Designing a minibinder against a sigma-70 factor

A phenylalanine stands out from a helix of the target, offering an aromatic ring amid leucines and glutamates. The target is RNA polymerase sigma-70 factor from Flavobacteriaceae, possibly a single domain of it, and the binder is a helical protein of 68 residues.

Target sequence: MDQSNFKDESYLISQLKNGCKDAYGYLFKVYHKELCNYMTAICGNTKMAEDIAQQTFIKIWDNRKKLFVSKNKLKRYIFKVAYNLFIDSQRKKKKEFQLLENLKQHAYLEMIETDSSLFEERLKKVEQEIENLPEQCKRVFIMSKKEGLKYREISEQLQISIKTVEVHMAKAMKRLRAQLTIFL

Starting binder: SESDEEDRRELNELLDRVVEVLRKLNPNGPEIIAARKRVLARASPELRRRFAAVAQIMLDMLREEARQ

A model of the two together, with the target as the first chain:
Amino acid sequence: MDQSNFKDESYLISQLKNGCKDAYGYLFKVYHKELCNYMTAICGNTKMAEDIAQQTFIKIWDNRKKLFVSKNKLKRYIFKVAYNLFIDSQRKKKKEFQLLENLKQHAYLEMIETDSSLFEERLKKVEQEIENLPEQCKRVFIMSKKEGLKYREISEQLQISIKTVEVHMAKAMKRLRAQLTIFL
Amino acid sequence: SESDEEDRRELNELLDRVVEVLRKLNPNGPEIIAARKRVLARASPELRRRFAAVAQIMLDMLREEARQ
């Protein structure tokens, strides 16, 4: 049995759809431990994490004919299935707990998929948003955050009121908040 | 080089401050920051400097949100 081709995700997915048990074994071998670590961080309980990880692989196998996974998105798909199984098990929980778990999912999916390439891509997006600020907002923001000037100094150099400096800073920070996460 | 080692030390100190705010918002904050430190240890000096600039902005925002 030639398993070297399973490193190609498209081939692995096609073999899974065809019911190839060696492809399923490879999937489990590659992702099981990392999925358990992910779910332990989410659940706070190693036993529950292992149960959900097991349910995840069973669900993927049972639904293999309906797999629809974009190129290079298999890991993200597997982890999303696991997270949804966790959320289903927690449906009795209050609204507050769901919000916290959504934040945990976002953070851990980012962390698990963070290689330097994803990390640098997110950094570039923040840098681009700074460059895309309206000209006066960008100028005030750079003077404050990169050059270390106090609002009074910015007011004097640009010949605008301190209140106007504050408005520009608030506008800049509001736009950047969408690109900044707790974990960047 | 000595300059690169100082930049690494300063970035790690910045991330430790981020962890203190994140601990209040996310119980897994320390583990997330530890993962960030591992990625940045393998990063170029340029990538570390670019991230440090943005991380300082992020810390300022987190501290402001914690006050509200």
């Amino acid at each position: 049995m030639d398993q070297s081709n399973f490193k190609d995700e498209s081939y692995l997915i096609s073999q899974l759809k065809n019911g190839c048990k060696d492809a399923y074994g490879y999937l489990f071998k590659v992702y099981h431990k990392e999925l358990c670590n992910y779910m332990t961080a989410i659940c706070g309980n190693t036993k529950m994490a292992e149960d959900i990880a097991q349910q995840t692989f069973i669900k993927i196998w049972d639904n293999r004919k309906k797999l629809f996974v974009s190129k290079n998105k298999l890991k993200r798909y597997i982890f999303k299935v696991a997270y949804n199984l966790f959320i289903d098990s927690q449906r009795k929980k209050k609204k507050e707990f769901q919000l916290l778990e959504n934040l945990k999912q976002h953070a851990y999916l980012e962390m698990i998929e963070t290689d330097s390439s994803l990390f640098e891509e997110r950094l570039k997006k923040v840098e681009q948003e700074i460059e895309n600020l309206p000209e006066q907002c960008k100028r005030v923001f750079i003077m404050s955050k990169k050059e270390g000037l106090k609002y009074r100094e910015i007011s004097e150099q640009l010949q605008i009121s301190i209140k106007t400096v504050e408005v520009h800073m608030a506008k800049a920070m509001k736009r950047l908040r969408a690109q900044l996460t707790i974990f960047l | 080089s000595e300059s690169d080692e100082e930049d690494r030390r300063e970035l790690n100190e910045l991330l430790d401050r981020v962890v203190e705010v994140l601990r209040k918002l996310n119980p897994n904050g320390p583990e997330i920051i530890a993962a960030r430190k591992r990625v940045l240890a393998r990063a170029s000096p340029e990538l570390r400097r670019r991230f440090a600039a943005v991380a300082q902005i992020m810390l300022d925002m987190l501290r402001e949100e914690a006050r509200q």

That ring, the target's Phe119, meets the binder's second and third helices. All structures and effects here are a model's predictions, plausible but unconfirmed by experiment. Each mutant is compared with the parent sequence, the best design so far, and its change is kept only if it comes out ahead.

Problem: What does F51M, in the binder's third helix, do?

Solution: Computed binding goes down. The binder's Phe51 rests against the target's Phe119 and Leu184, and with methionine the binder cannot be placed reliably. A flexible chain may be a poor substitute for a flat ring.

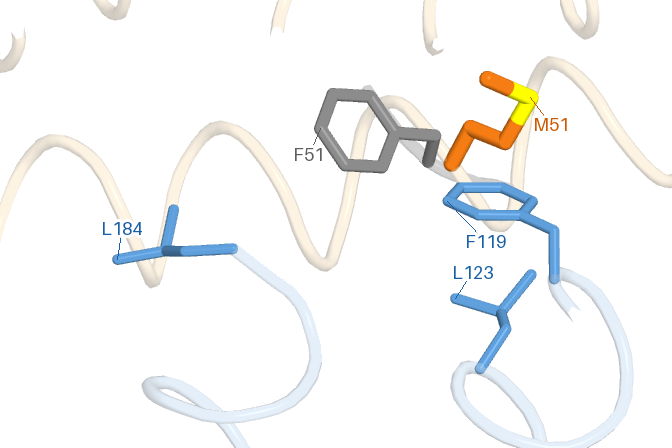
F51M, with the old side chain gray, the new one orange, and target residues Phe119, Leu123 and Leu184 blue. Each close-up shows one of several predicted models, with close polar atoms joined by dashes; some don't hold up in repeat predictions, and the text doesn't count them.

Problem: How does a branched side chain, F51L, fare?

Solution: It is strongly disfavored by the calculation. Leucine is hydrophobic too, yet no dependable docking emerges, suggesting that the patch around the target's Phe119 asks for shape as well as greasiness.

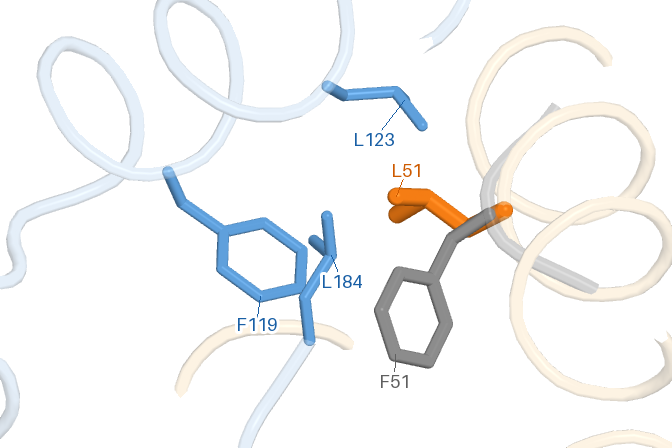
F51L, overlaid on the parent's pose, with target Phe119, Leu123 and Leu184.

Problem: What follows from A35F in the second helix?

Solution: It comes out behind in the prediction. Alanine touches the target's Met111; phenylalanine also reaches Glu110, and the binder shifts. The added bulk may push the helix from its seat.

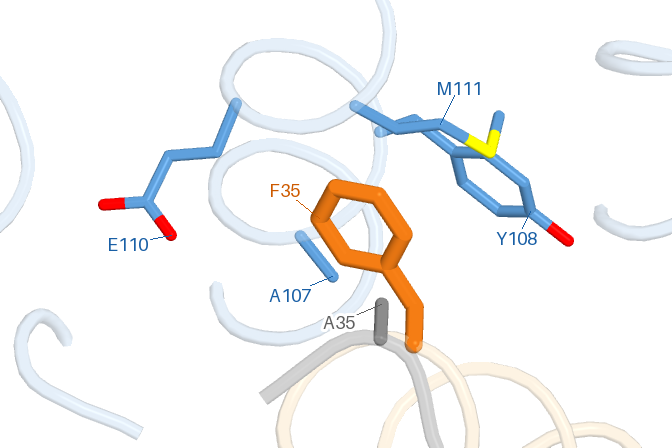
A35F beside target Ala107, Tyr108, Glu110 and Met111.

Problem: What happens with the compact valine of F51V?

Solution: It is predicted to diminish binding. The binder sits differently, with valine touching the target's Phe119 and Tyr108 instead of Phe119 and Leu184. It is probably too small to hold the original arrangement.

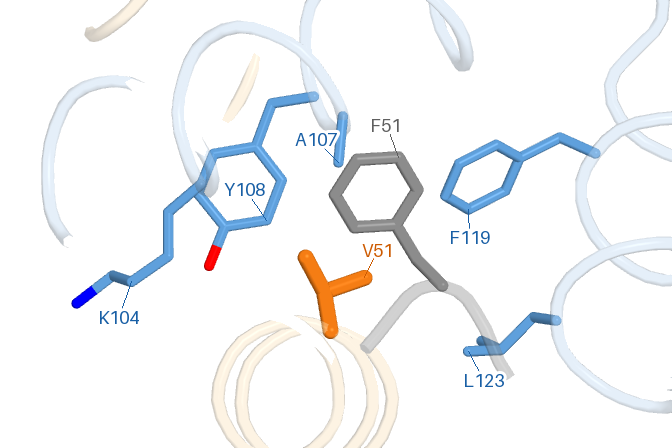
F51V, with the old binder overlaid on the new pose, near target Tyr108, Phe119 and Leu123.

Problem: What does R50L, in the third helix, do?

Solution: Computed binding goes down sharply. The binder's Arg50 forms salt bridges with the target's Glu120 and Glu127 and leans on Leu123. Leucine cannot pair with those charges, which may be why the binder's placement becomes uncertain.

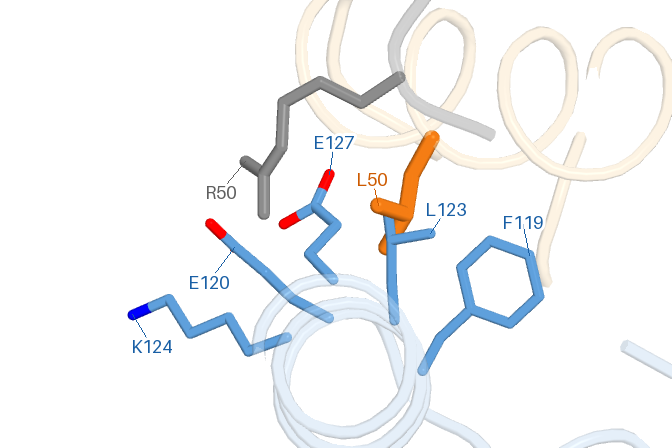
R50L, overlaid on the parent's pose, with target Glu120, Leu123 and Glu127.

Problem: How does an aromatic ring, R50Y, compare?

Solution: It comes out far behind, with no trustworthy predicted complex. Tyrosine can donate a hydrogen bond, but that apparently does not replace a positive charge beside the target's glutamates.

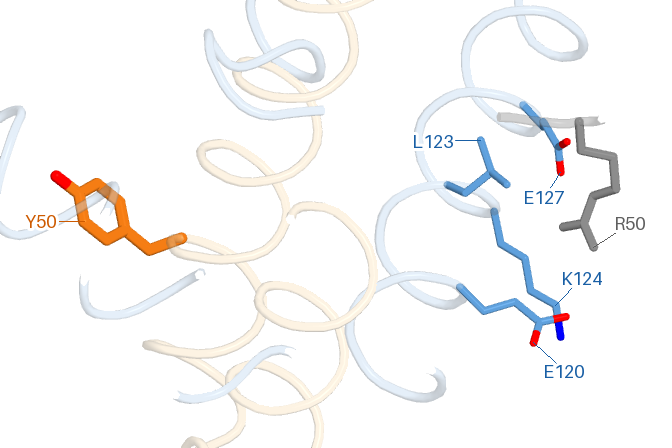
R50Y, overlaid on the parent's pose, with target Glu120, Leu123 and Glu127.

Problem: What about a small amide, R50N?

Solution: It is predicted to diminish binding greatly, and the docking is again unresolved. Asparagine is short and neutral, so polarity alone seems insufficient for the target's Glu120 and Glu127.

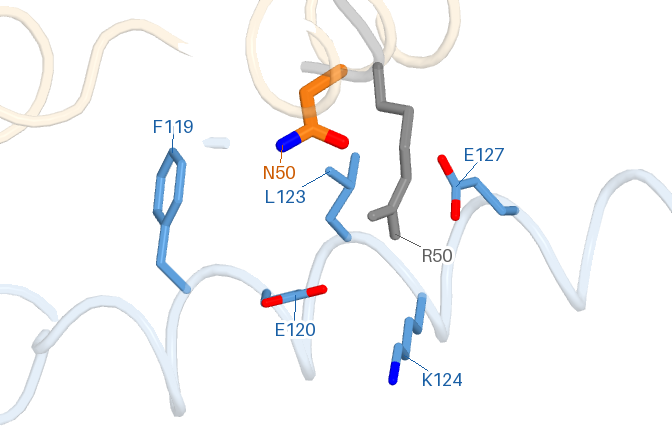
R50N, overlaid on the parent's pose, with target Glu120, Leu123 and Glu127.

Problem: What does the larger ring of F51W bring?

Solution: Computed binding goes down steeply. The fit against the target's Phe119 and Leu184 gives way to an uncertain placement, perhaps because tryptophan is too bulky.

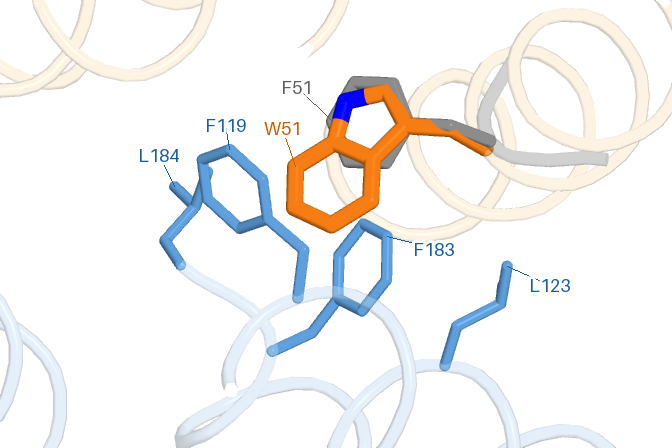
F51W among target Phe119, Leu123, Phe183 and Leu184.

Problem: What does R23S, in the first helix, do?

Solution: It is predicted to boost binding and joins the parent sequence. Neither side chain keeps steady contact with the target, so local contacts do not explain this. The binder shifts, however: its Asn28 gains a hydrogen bond to the target's Asn102, while its Ile32 and Ala35 settle against Gln105 and Leu109, respectively.

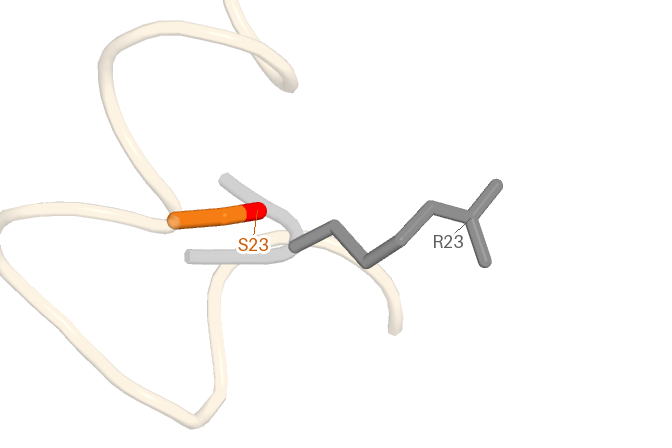
R23S, with no target residue close enough to be drawn.

Problem: How does R36H, in the second helix, fare?

Solution: It is favored by the calculation and is kept. Arginine touches the target's Phe119 and hydrogen-bonds to the backbone of Phe183. Histidine nestles among Ile112, Phe119 and Phe183 and hydrogen-bonds to Tyr108, so a compact polar ring seems to suit this largely aromatic pocket. The binder's Ile57 also reaches the target's Leu180, though the bond to Asn102 is lost.

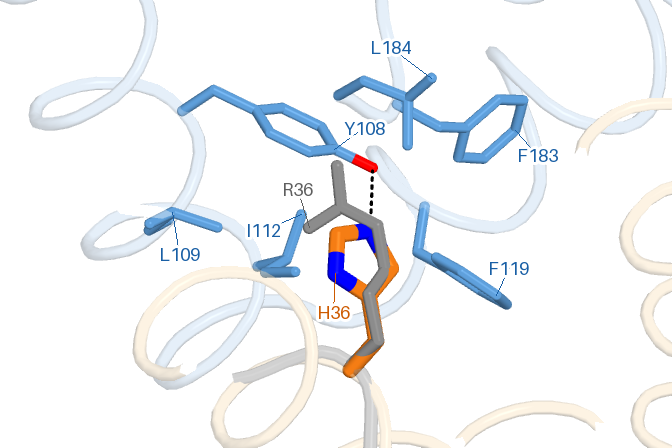
R36H among target Tyr108, Ile112, Phe119 and Phe183.

Problem: What happens with R50M in this parent sequence?

Solution: Computed binding goes down. Methionine preserves the contact with the target's Leu123 but gives up the salt bridges to Glu120 and Glu127, again pointing to charge as important here.

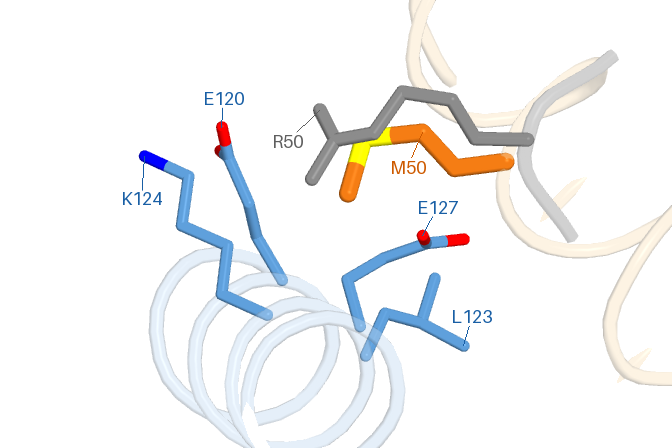
R50M beside target Glu120, Leu123 and Glu127.

Problem: What does H36V do?

Solution: It is disfavored by the calculation. Valine retains only the target's Phe119, losing Ile112, Phe183 and the hydrogen bond to Tyr108. It probably fills too little of the pocket, and a new hydrogen bond from the binder's Glu31 to the target's His106 does not compensate.

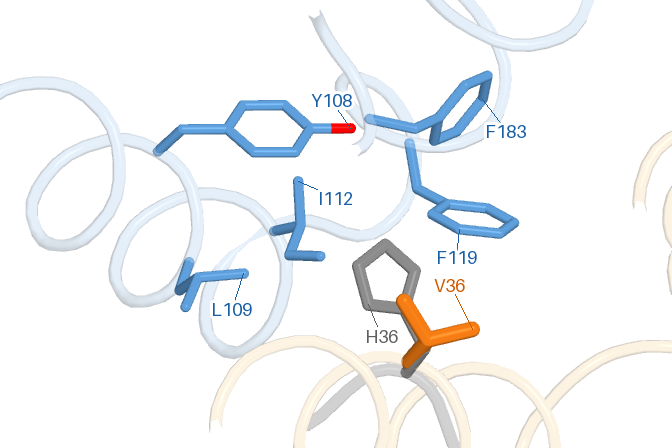
H36V among target Tyr108, Ile112, Phe119 and Phe183.

Problem: What comes of adding a hydroxyl with F51Y?

Solution: Computed binding goes up, and the change is carried forward. Phenylalanine here touches the target's Phe119, Leu123 and Phe183; tyrosine keeps the aromatic partners. Elsewhere some contacts lapse, while the binder's Glu31, Arg38 and Val54 engage the target's His106, Glu113 and Phe183, respectively. The hydroxyl has no evident target partner, so the benefit may come from this resettling.

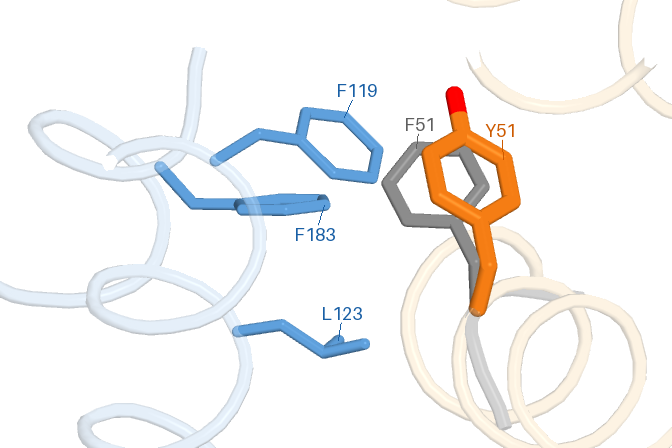
F51Y beside target Phe119, Leu123 and Phe183.

Problem: How does M58R, in the third helix, fare?

Solution: It comes out ahead in the prediction and enters the parent sequence. Methionine touches the target's Phe183 and Leu184, whereas arginine lies along Leu180, Thr181 and Leu184. No salt bridge appears, so its long stem may matter more than its charge. The binder's Val18 also replaces its Leu22 against the target's Leu184.

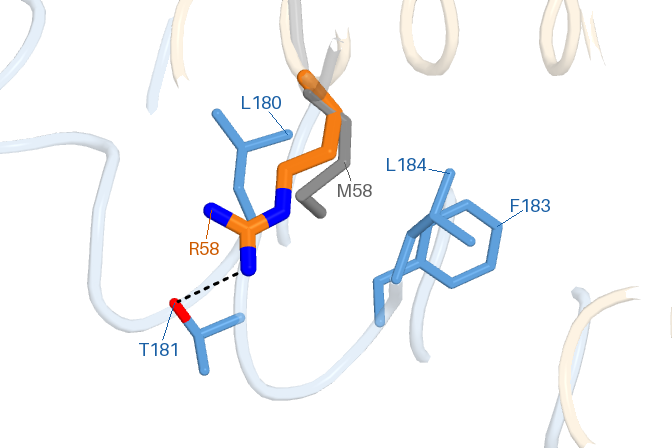
M58R beside target Leu180, Thr181, Phe183 and Leu184.

Problem: What does M61I, a turn farther along, do?

Solution: It is predicted to diminish binding. Methionine spans the target's Met173, Arg177 and Leu180, but isoleucine touches only Met173. The shorter, branched chain likely lacks the reach.

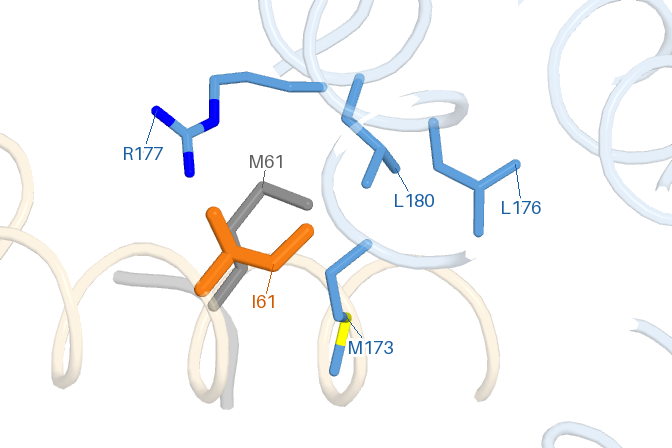
M61I beside target Met173, Leu176, Arg177 and Leu180.

Problem: What follows from E65S, near the binder's end?

Solution: Computed binding is about unchanged, and the parent sequence keeps glutamate. Its salt bridge with the target's Arg177 gives way to a glancing contact from serine, suggesting that this charge pair contributes little.

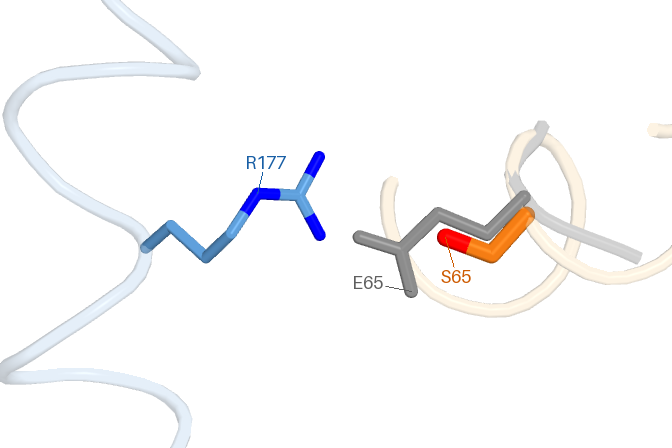
E65S beside target Arg177.

Problem: With M58R in place, what does the reversal Y51F do?

Solution: It comes out behind in the prediction, so tyrosine stays. Phenylalanine keeps the target's Phe119 and Phe183 and adds Leu184, and the binder's His36 gains contacts too, while its Arg38 no longer rests against the target's Glu113. The contacts do not readily explain the outcome, but it agrees with F51Y.

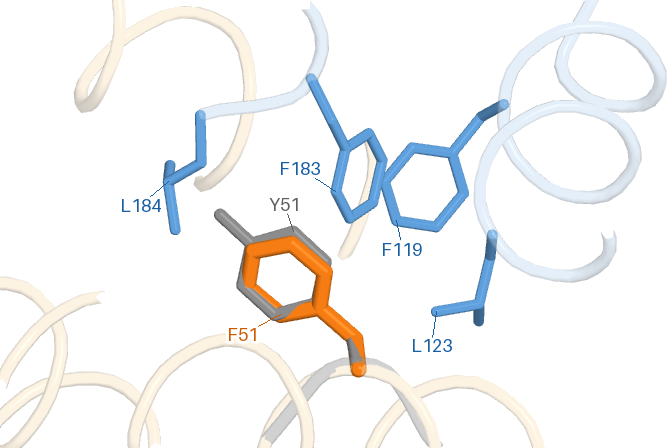
Y51F among target Phe119, Leu123, Phe183 and Leu184.

The best design carries R23S, R36H, F51Y and M58R. It comes out far ahead of the start in the prediction, with a confidently modelled interface.

Final binder: SESDEEDRRELNELLDRVVEVLSKLNPNGPEIIAAHKRVLARASPELRRRYAAVAQIRLDMLREEARQ

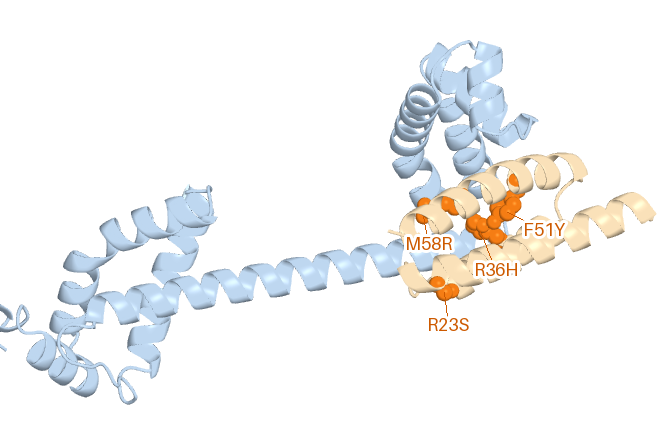
The final complex, with the target pale blue, the binder pale orange and the changed side chains as orange spheres.

The predictions favor a binder that meets the target's Phe119 and Phe183 with modest rings: histidine at position 36 and tyrosine at 51. They favor arginine at 50, lying across the target's Leu123 and pairing with Glu127. Toward the target's C terminus they favor long side chains, arginine at 58 and methionine at 61. Serine is preferred to arginine at 23, away from the interface, while 65 accepts glutamate or serine.

The calculations argue against neutral replacements at binder position 50, aliphatic side chains or tryptophan at 51, a bulky ring at 35, and shorter branched residues at 36 and 61.